Designing a minibinder against Rhodococcus peptide deformylase

The target is peptide deformylase from Rhodococcus.

Target sequence: MTEFGSDLQDLLADMFATNTAAHGAGLAAQQIGVDLAVFIYDCTDEVGTQRTGVVCNPVVDLPEGVDRQLVDYCEGCLSLPGAYTDLARPDFSTCRGNDQYGNPIEITAGGTLGRCFQHETDHINGIVFGDRLPTRKRKQLYRDHDEVSDQYTAHWPAC

Starting binder sequence: SSAYLEEQKETIKKYFEALQKGDKEAAQKYLQQLADEVEEQTGNAKLAEFVINFLRLNKFFFQFF

The predicted pose of the binder on its target:
């Protein structure tokens, strides 16, 4: 992304409105049908502080060697309702990119935020959290979604 | 803007409280309110439908991605 003008600000307003109403911790633009390298976050870090922001052009660095500590945490996706499972990920991540104004940013975080950076950057790279599961758990995840998908509506519910 | 988002966060809490109590009528009201506010704010009925589909199928007061 190289454009940080009013079209991006309009997209971000839509992303925040959608994510907040869905009680989401974060949302990638691809989840609302926009093919741009941007995600938002609105969740807690490793000390429980609420963090809200935007990352454009994200790249994530993960701890290696002795600093690599995996945490199992229940993950789901706003684009895959009804399906959730534990997924082990590194407890901390460093996300680099640009803010909504095009300024370079670098954020190191743990907790839900550190996981959010990994999950949302994967979306931008065409990777969904099911792709990181062992085959058995991945198949069960999609079966769980399929079992509720008949309740999915393509139309606004009648009042 | 940020006041709008804070109001939505309160409505979300009420939605999940209604679900926990088994009050389906109140839950439907809050769900409809959330969806109407998304459509009004974004001008996009598909985004409101996205919210509806997710919340109808998600029973946990837990943040997903």

Nothing here has been made or tested in a lab, so every structure and every effect on binding is a prediction.

1. Q: What do Q32M, A35G and N53S do together? Gln32 and Ala35, in the binder's second helix, only graze target Trp156, while Asn53, in the third, packs against target Tyr152 and hydrogen-bonds to the Thr153 backbone. A: The calculation sees little difference, and the starting design remains the incumbent. Met32 and Gly35 make no lasting contact, and Ser53 keeps the packing without the hydrogen bond. The lost interactions seem to matter little.

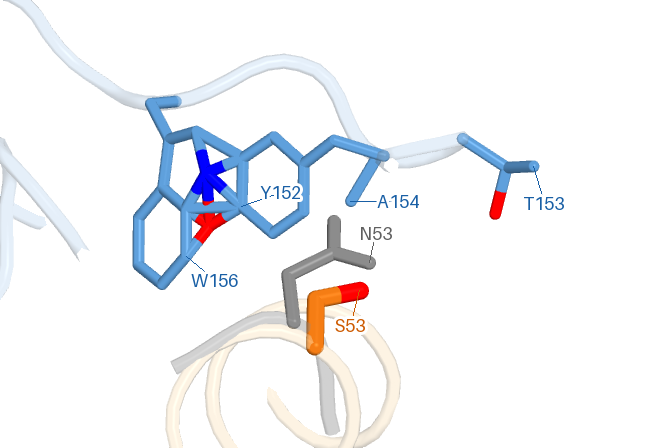
N53S beside target Tyr152, Thr153, Ala154 and Trp156, with the old side chain in gray, the new one in orange and target residues in blue. The close-ups each come from a single predicted structure, whose polar contacts are dashed; the text follows the consensus of the predictions, so the two can differ.

2. Q: How does the binder respond to D36Y, F60Y and F64E? Asp36, in helix 2, has no regular partner. In the terminal loop, Phe60 rests on target Tyr84, and Phe64 packs on target Glu75, Gly76 and Tyr84 while pairing backbones with Ala25. A: The set is strongly disfavored by the calculation and is dropped. No reliable pose emerges. Putting a carboxylate in place of a ring beside target Glu75 is a plausible cause, but the changes cannot be separated.

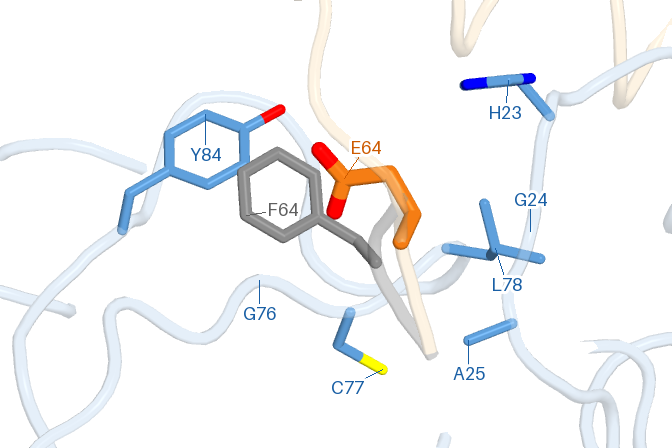
F64E with target His23, Ala25, Gly76, Leu78 and Tyr84.

3. Q: What comes of L34V, T42S and L47I? In helix 2, Leu34 touches target Ala21 and Thr42 touches Asp14; in helix 3, Leu47 lies against target Asp14 and Ile32. A: They are predicted to destabilize the complex severely and are discarded. Val34 still reaches Ala21, Ser42 hardly meets Asp14, and Ile47 trades Ile32 for Thr18 and Trp156. Binder Val51 also loses target Thr18 and Ala22, suggesting that even conservative swaps can together unsettle the helix packing.

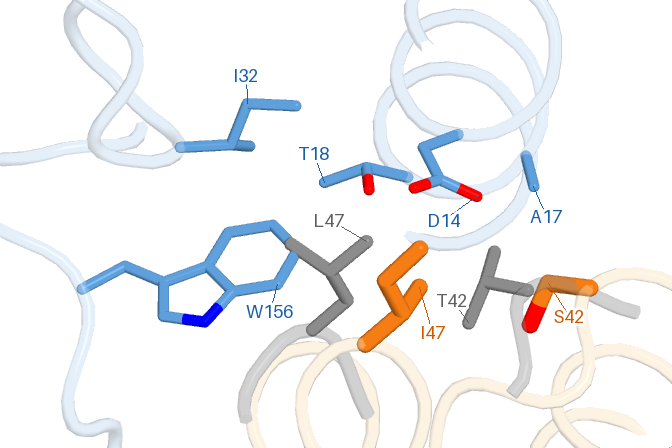
L47I and T42S with target Asp14, Ala17, Thr18, Ile32 and Trp156.

4. Q: What about Q8A, N53S and F65I? Gln8, in helix 1, packs on target Ala21, and Asn53 meets Tyr152 and Thr153. The binder's last residue, Phe65, sits among target Ala25, Glu75, Thr112, Arg115, Cys116 and His119, its backbone bonded to Gln31 and Gly76. A: The calculation heavily disfavors the trio, so the incumbent stays. Ala8 merely brushes Thr20, and Ser53 retains both partners. Ile65 loses Ala25, Glu75 and the original backbone bonds, picking up Tyr73 and a bond to His119. A branched side chain may fit this pocket less well than a flat ring, though F65I is not tested alone.

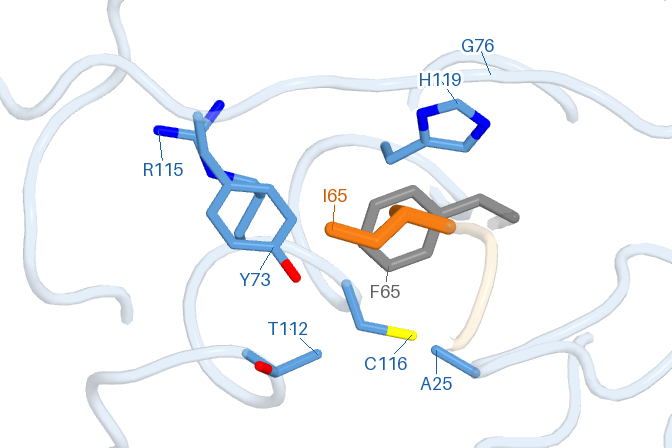
F65I among target Ala25, Tyr73, Gly76, Thr112, Arg115, Cys116 and His119.

5. Q: How do Q8L, I12R and E49Q fare? In helix 1, Gln8 contacts target Ala21, and Ile12 contacts Ala21 and His23. Glu49, in helix 3, packs on target Thr153 and Ala154 and bonds to the latter's backbone. A: This combination is predicted to stabilize the complex and becomes the incumbent. Leu8 settles on Ala17, Arg12 keeps His23 and hydrogen-bonds to the Thr20 backbone, and Gln49 just skims Trp156. Nonpolar packing and the new bond may outweigh the losses, which include binder Lys9's salt bridge to target Asp42. The credit belongs to the set.

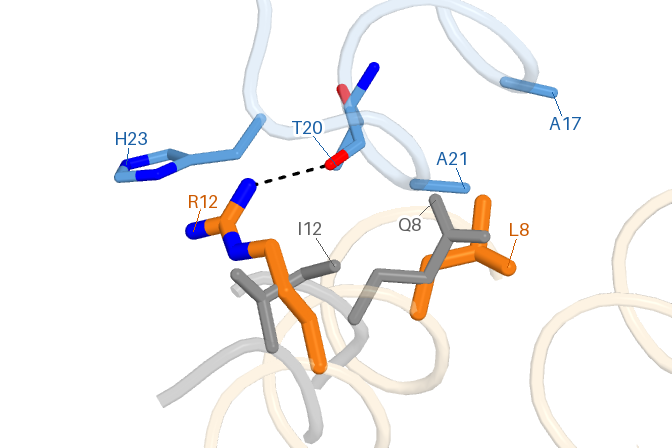
I12R and Q8L with target Ala17, Thr20, Ala21 and His23.

6. Q: What happens with L57A? Leu57, at the end of helix 3, packs against target Pro81, Val148 and Tyr152. A: Alanine is favored by the calculation and joins the incumbent. It keeps Pro81 and Val148, while binder Phe50 gains target Ile32 and Ser79, and binder Phe62 regains Tyr73. The smaller side chain probably lets the helix seat more snugly.

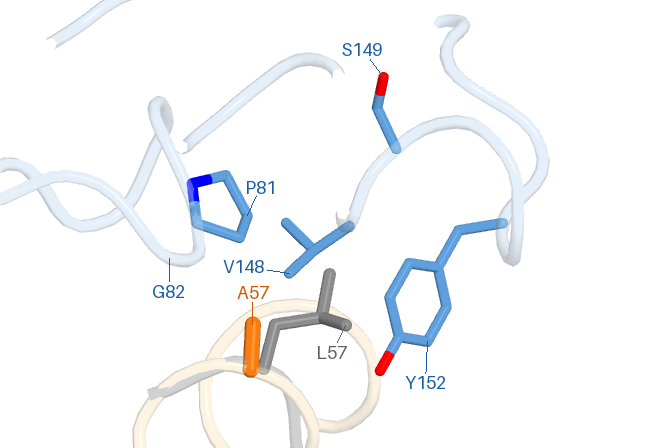
L57A with target Pro81, Gly82, Val148 and Tyr152.

7. Q: Does Q41M matter? Gln41, in helix 2, makes only glancing contact with target Ala17. A: Predicted stability is about the same, and glutamine stays. Met41 finds no consistent partner, so its greasier side chain apparently has little to cover.

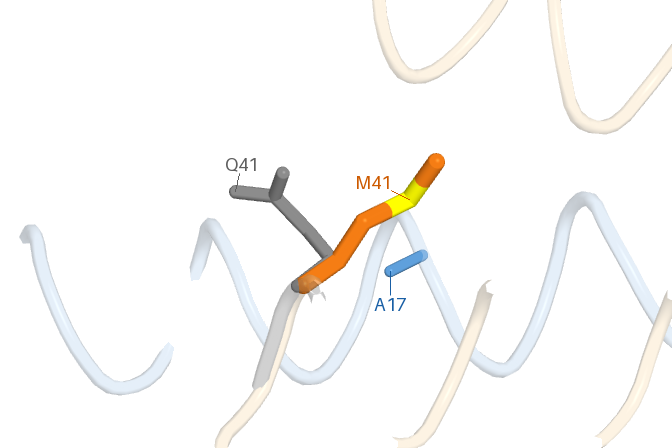
Q41M near target Ala17.

8. Q: What is the effect of L47A? Leu47 extends from helix 3 to target Asp14 and Ile32. A: The calculation disfavors the change, and leucine is retained. Ala47 scarcely reaches Thr18, and binder Phe50 loses Ile32 too. Leucine seems to fill a space that a methyl group cannot.

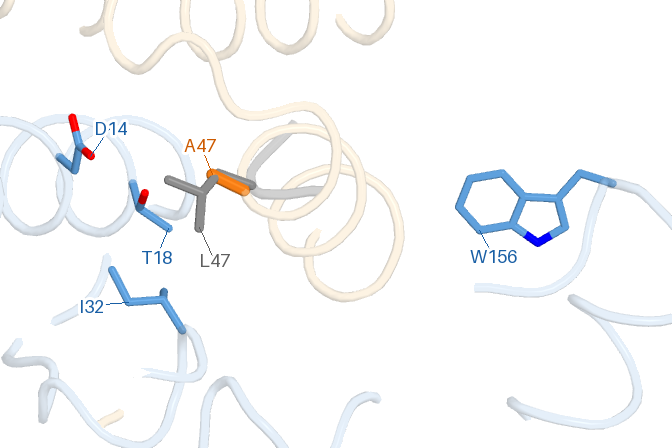
L47A with target Asp14, Thr18, Ile32 and Trp156.

9. Q: How does L8W play out? Leu8, in helix 1, rests on target Ala17. A: Tryptophan is predicted to destabilize the complex and is not kept. It still packs on Ala17, and binder Phe16 regains target His23, but binder Tyr4 loses Ala13 and Ala17, and Phe50 loses Ile32. The bulky ring may nudge the helices out of place.

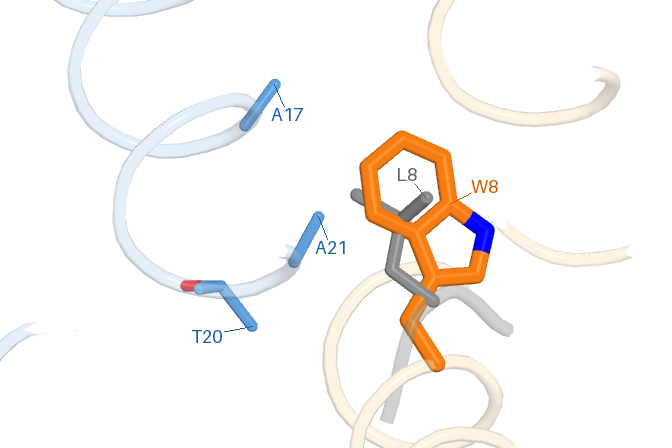
L8W with target Ala17, Thr20 and Ala21.

10. Q: What does R56A do? Arg56, in helix 3, leans on target Tyr152. A: The calculation is essentially indifferent, leaving arginine in place. Ala56 packs on Tyr152 and Trp156 and bonds to Tyr152 through its backbone, so the long charged side chain looks dispensable.

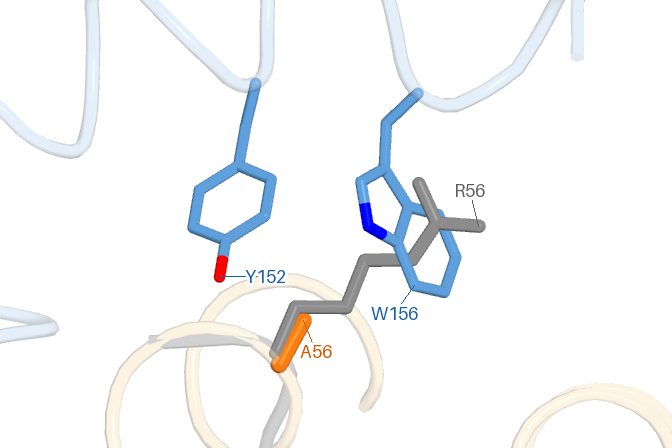
R56A beside target Tyr152 and Trp156.

11. Q: And F60N? The ring of Phe60, in the terminal loop, lies against target Tyr84. A: No real shift in stability is predicted, and the incumbent stands. Asn60 hardly meets Tyr84, while binder Phe61 exchanges packing on target His23 for a backbone hydrogen bond to it. Either the ring contributes little or the loop compensates.

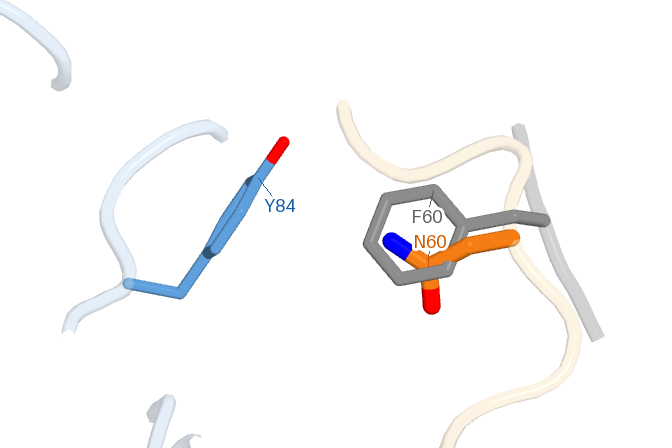
F60N next to target Tyr84.

12. Q: What follows from K46R? Lys46, in helix 3, has no persistent contact with the target. A: The two designs come out about level in the calculation, so lysine stays. Arg46 packs on target Trp156, but binder Tyr4 loses its bond to the Ala13 backbone. The added contact may be too peripheral to count.

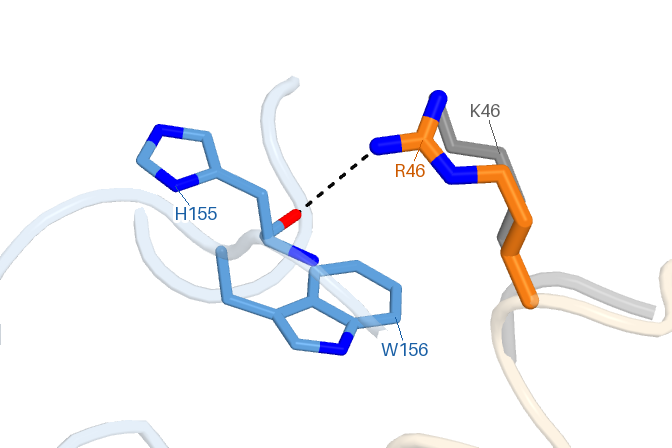
K46R near target His155 and Trp156.

13. Q: How does the interface take F50W? Phe50, in the middle of helix 3, is surrounded by target Thr18, Ile32, Leu78, Ser79 and Trp156. A: A less stable complex is predicted, and the change is set aside. Trp50 gains Pro157 but gives up Ile32 and Ser79, and binder Leu47 loses target Asp14. The larger ring probably cannot sit in the pocket as phenylalanine does.

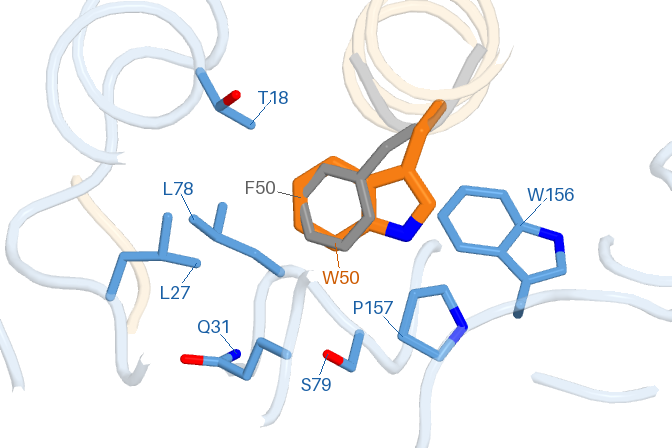
F50W with target Thr18, Leu78, Ser79, Trp156 and Pro157.

14. Q: What results from Y4A? Tyr4, near the start of helix 1, packs on target Ala17 and hydrogen-bonds to the Ala13 backbone. A: The change is about neutral in the calculation and is not adopted. Ala4 holds neither contact, and binder Leu5 lets go of target Thr20. This edge of the interface seems to bear little load.

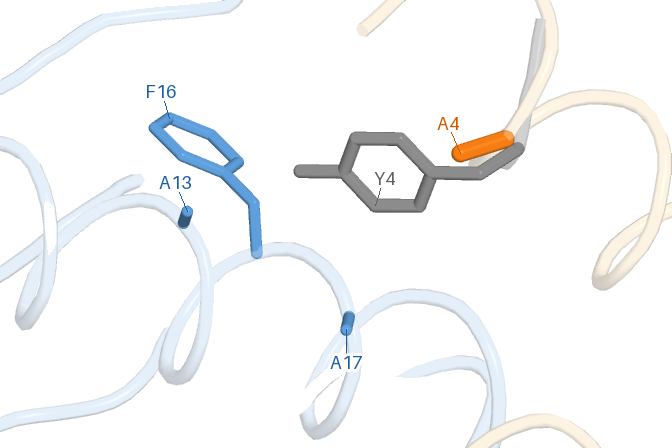
Y4A with target Ala13, Phe16 and Ala17.

15. Q: What about Y4E, which puts a charge where Tyr4 meets target Ala13 and Ala17? A: Predicted stability again hardly moves, and tyrosine remains. Glu4 has no stable partner, and binder Leu5 again loses Thr20. The carboxylate can presumably stay in water, fitting the picture of a tolerant position.

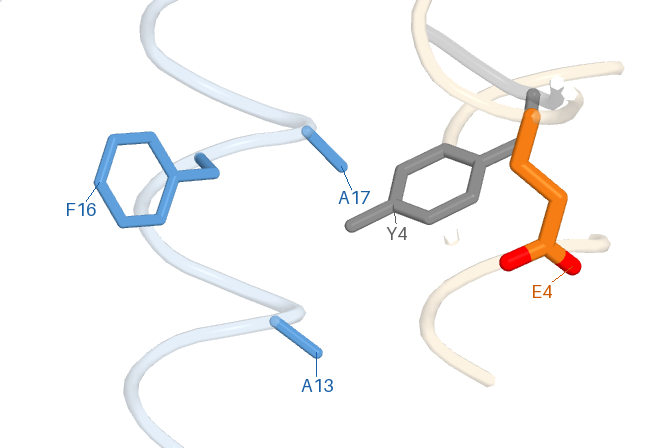
Y4E with target Ala13, Phe16 and Ala17.

16. Q: What do R12Q, Q41I and F50V do as a group? Arg12 bonds to the target's Thr20 backbone and packs on His23, Gln41 grazes Ala17, and Phe50 fills the pocket around target Ile32 and Leu78. A: The group is predicted to destabilize the complex greatly and is dropped. Gln12 preserves arginine's contacts and adds a bond to His23, and Ile41 still grazes Ala17. Val50, however, touches only Pro157. The emptied pocket is the likeliest cause, although this step does not isolate it.

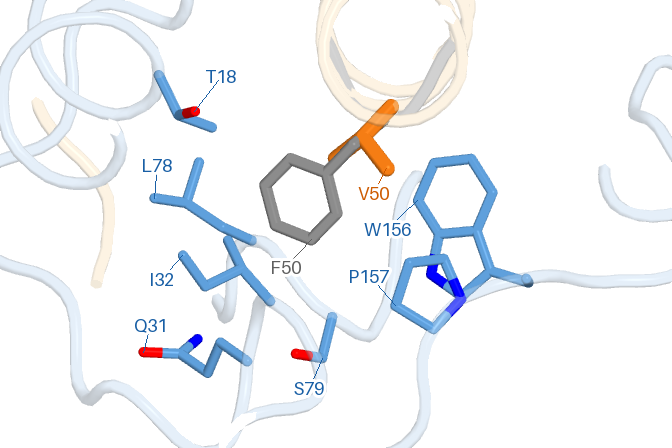
F50V with target Thr18, Ile32, Leu78, Ser79, Trp156 and Pro157.

17. Q: What does K46F bring? Lys46, early in helix 3, has no regular partner on the target. A: The calculation shows no clear preference, and the incumbent is unchanged. Phe46 packs on target Pro157, but as with arginine, an extra contact on this rim appears to be worth little.

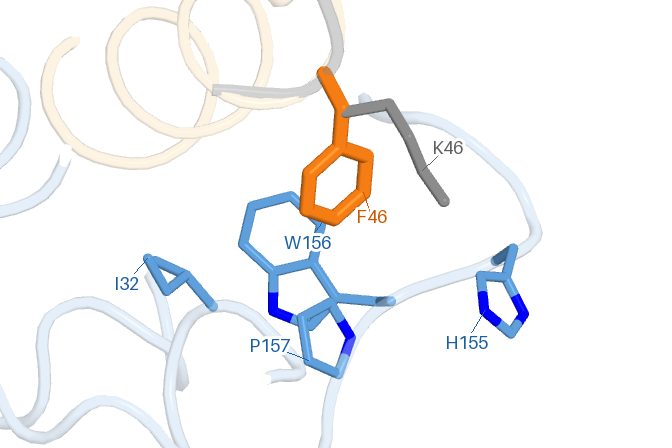
K46F near target Ile32, His155, Trp156 and Pro157.

18. Q: Does Q49M make a difference? Gln49, in helix 3, lightly brushes target Trp156. A: The predicted effect is negligible, so glutamine is kept. Met49 touches Trp156 just as lightly, probably burying too little surface for its nonpolar character to help.

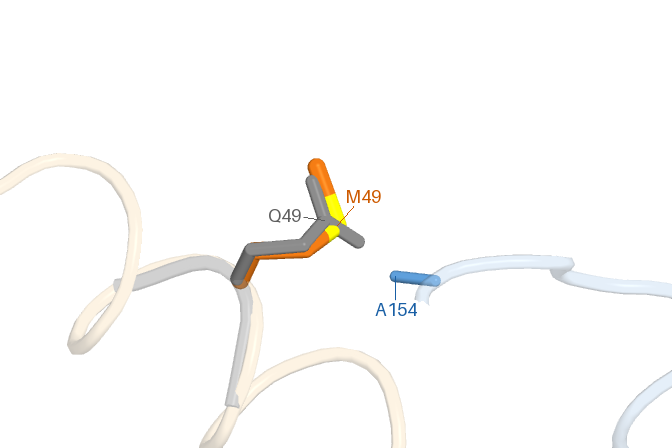
Q49M near target Ala154.

19. Q: What happens with V38D, F50L and F60Y? Val38, in helix 2, skims target Ala17 and Ala21, Phe50 occupies the pocket lined by target Ile32 and Leu78, and Phe60 rests on Tyr84. A: The calculation strongly disfavors this set, and it is discarded. With no dependable pose, there are no contacts to explain the result. A charge facing alanines or an underfilled pocket could be responsible. F60Y also appears in step 2, but is never tested alone.

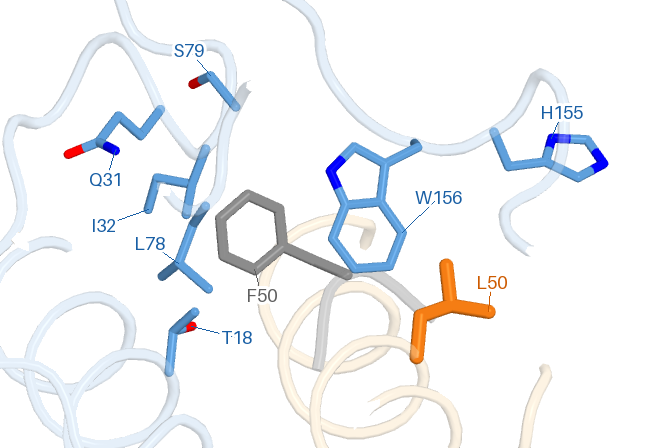
F50L with target Thr18, Ile32, Leu78, Ser79 and Trp156.

The best design overall is the incumbent from step 6, carrying Q8L, I12R, E49Q and L57A. It is predicted to form a far more stable complex than the starting design, with a confidently modelled interface.

Final binder sequence: SSAYLEELKETRKKYFEALQKGDKEAAQKYLQQLADEVEEQTGNAKLAQFVINFLRANKFFFQFF

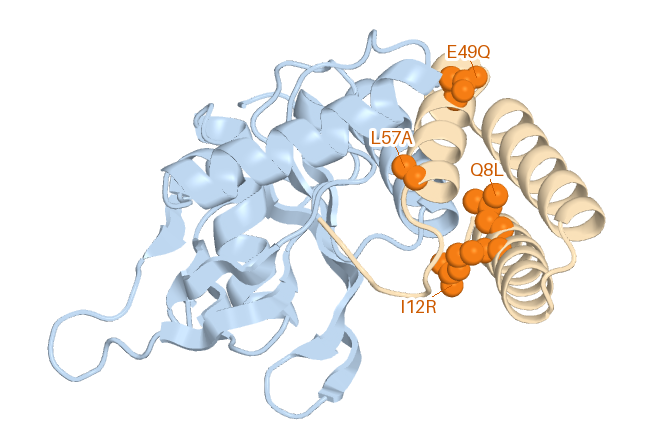
The whole final complex, with the target in pale blue, the binder in pale orange and the side chains that differ from the start as orange spheres.

So what does this target want from a binder? The predictions favor nonpolar side chains of the right size along helix 3: leucine at 47 against target Asp14 and Ile32, phenylalanine at 50 in the pocket around Ile32 and Leu78, and a small alanine at 57 against Pro81 and Val148. In helix 1, they favor leucine at 8 on target Ala17 and arginine at 12 bonding to the Thr20 backbone, as a package with Gln49.

In the terminal loop, they favor keeping Phe64 and Phe65, whose rings pack around target Glu75 and whose backbones bond to the target, though that evidence comes only from combined changes. Binder positions 4, 41, 46, 49, 56 and 60 tolerate the single changes tried, without predicted gain.

The calculations argue against tryptophan at 8 or 50 and alanine at 47. Less directly, they warn against shrinking Phe50, placing charges at 38 or 64, or reshaping 34, 42 and 47 together. A close fit in the main pockets appears to count for more than extra contacts around the rim.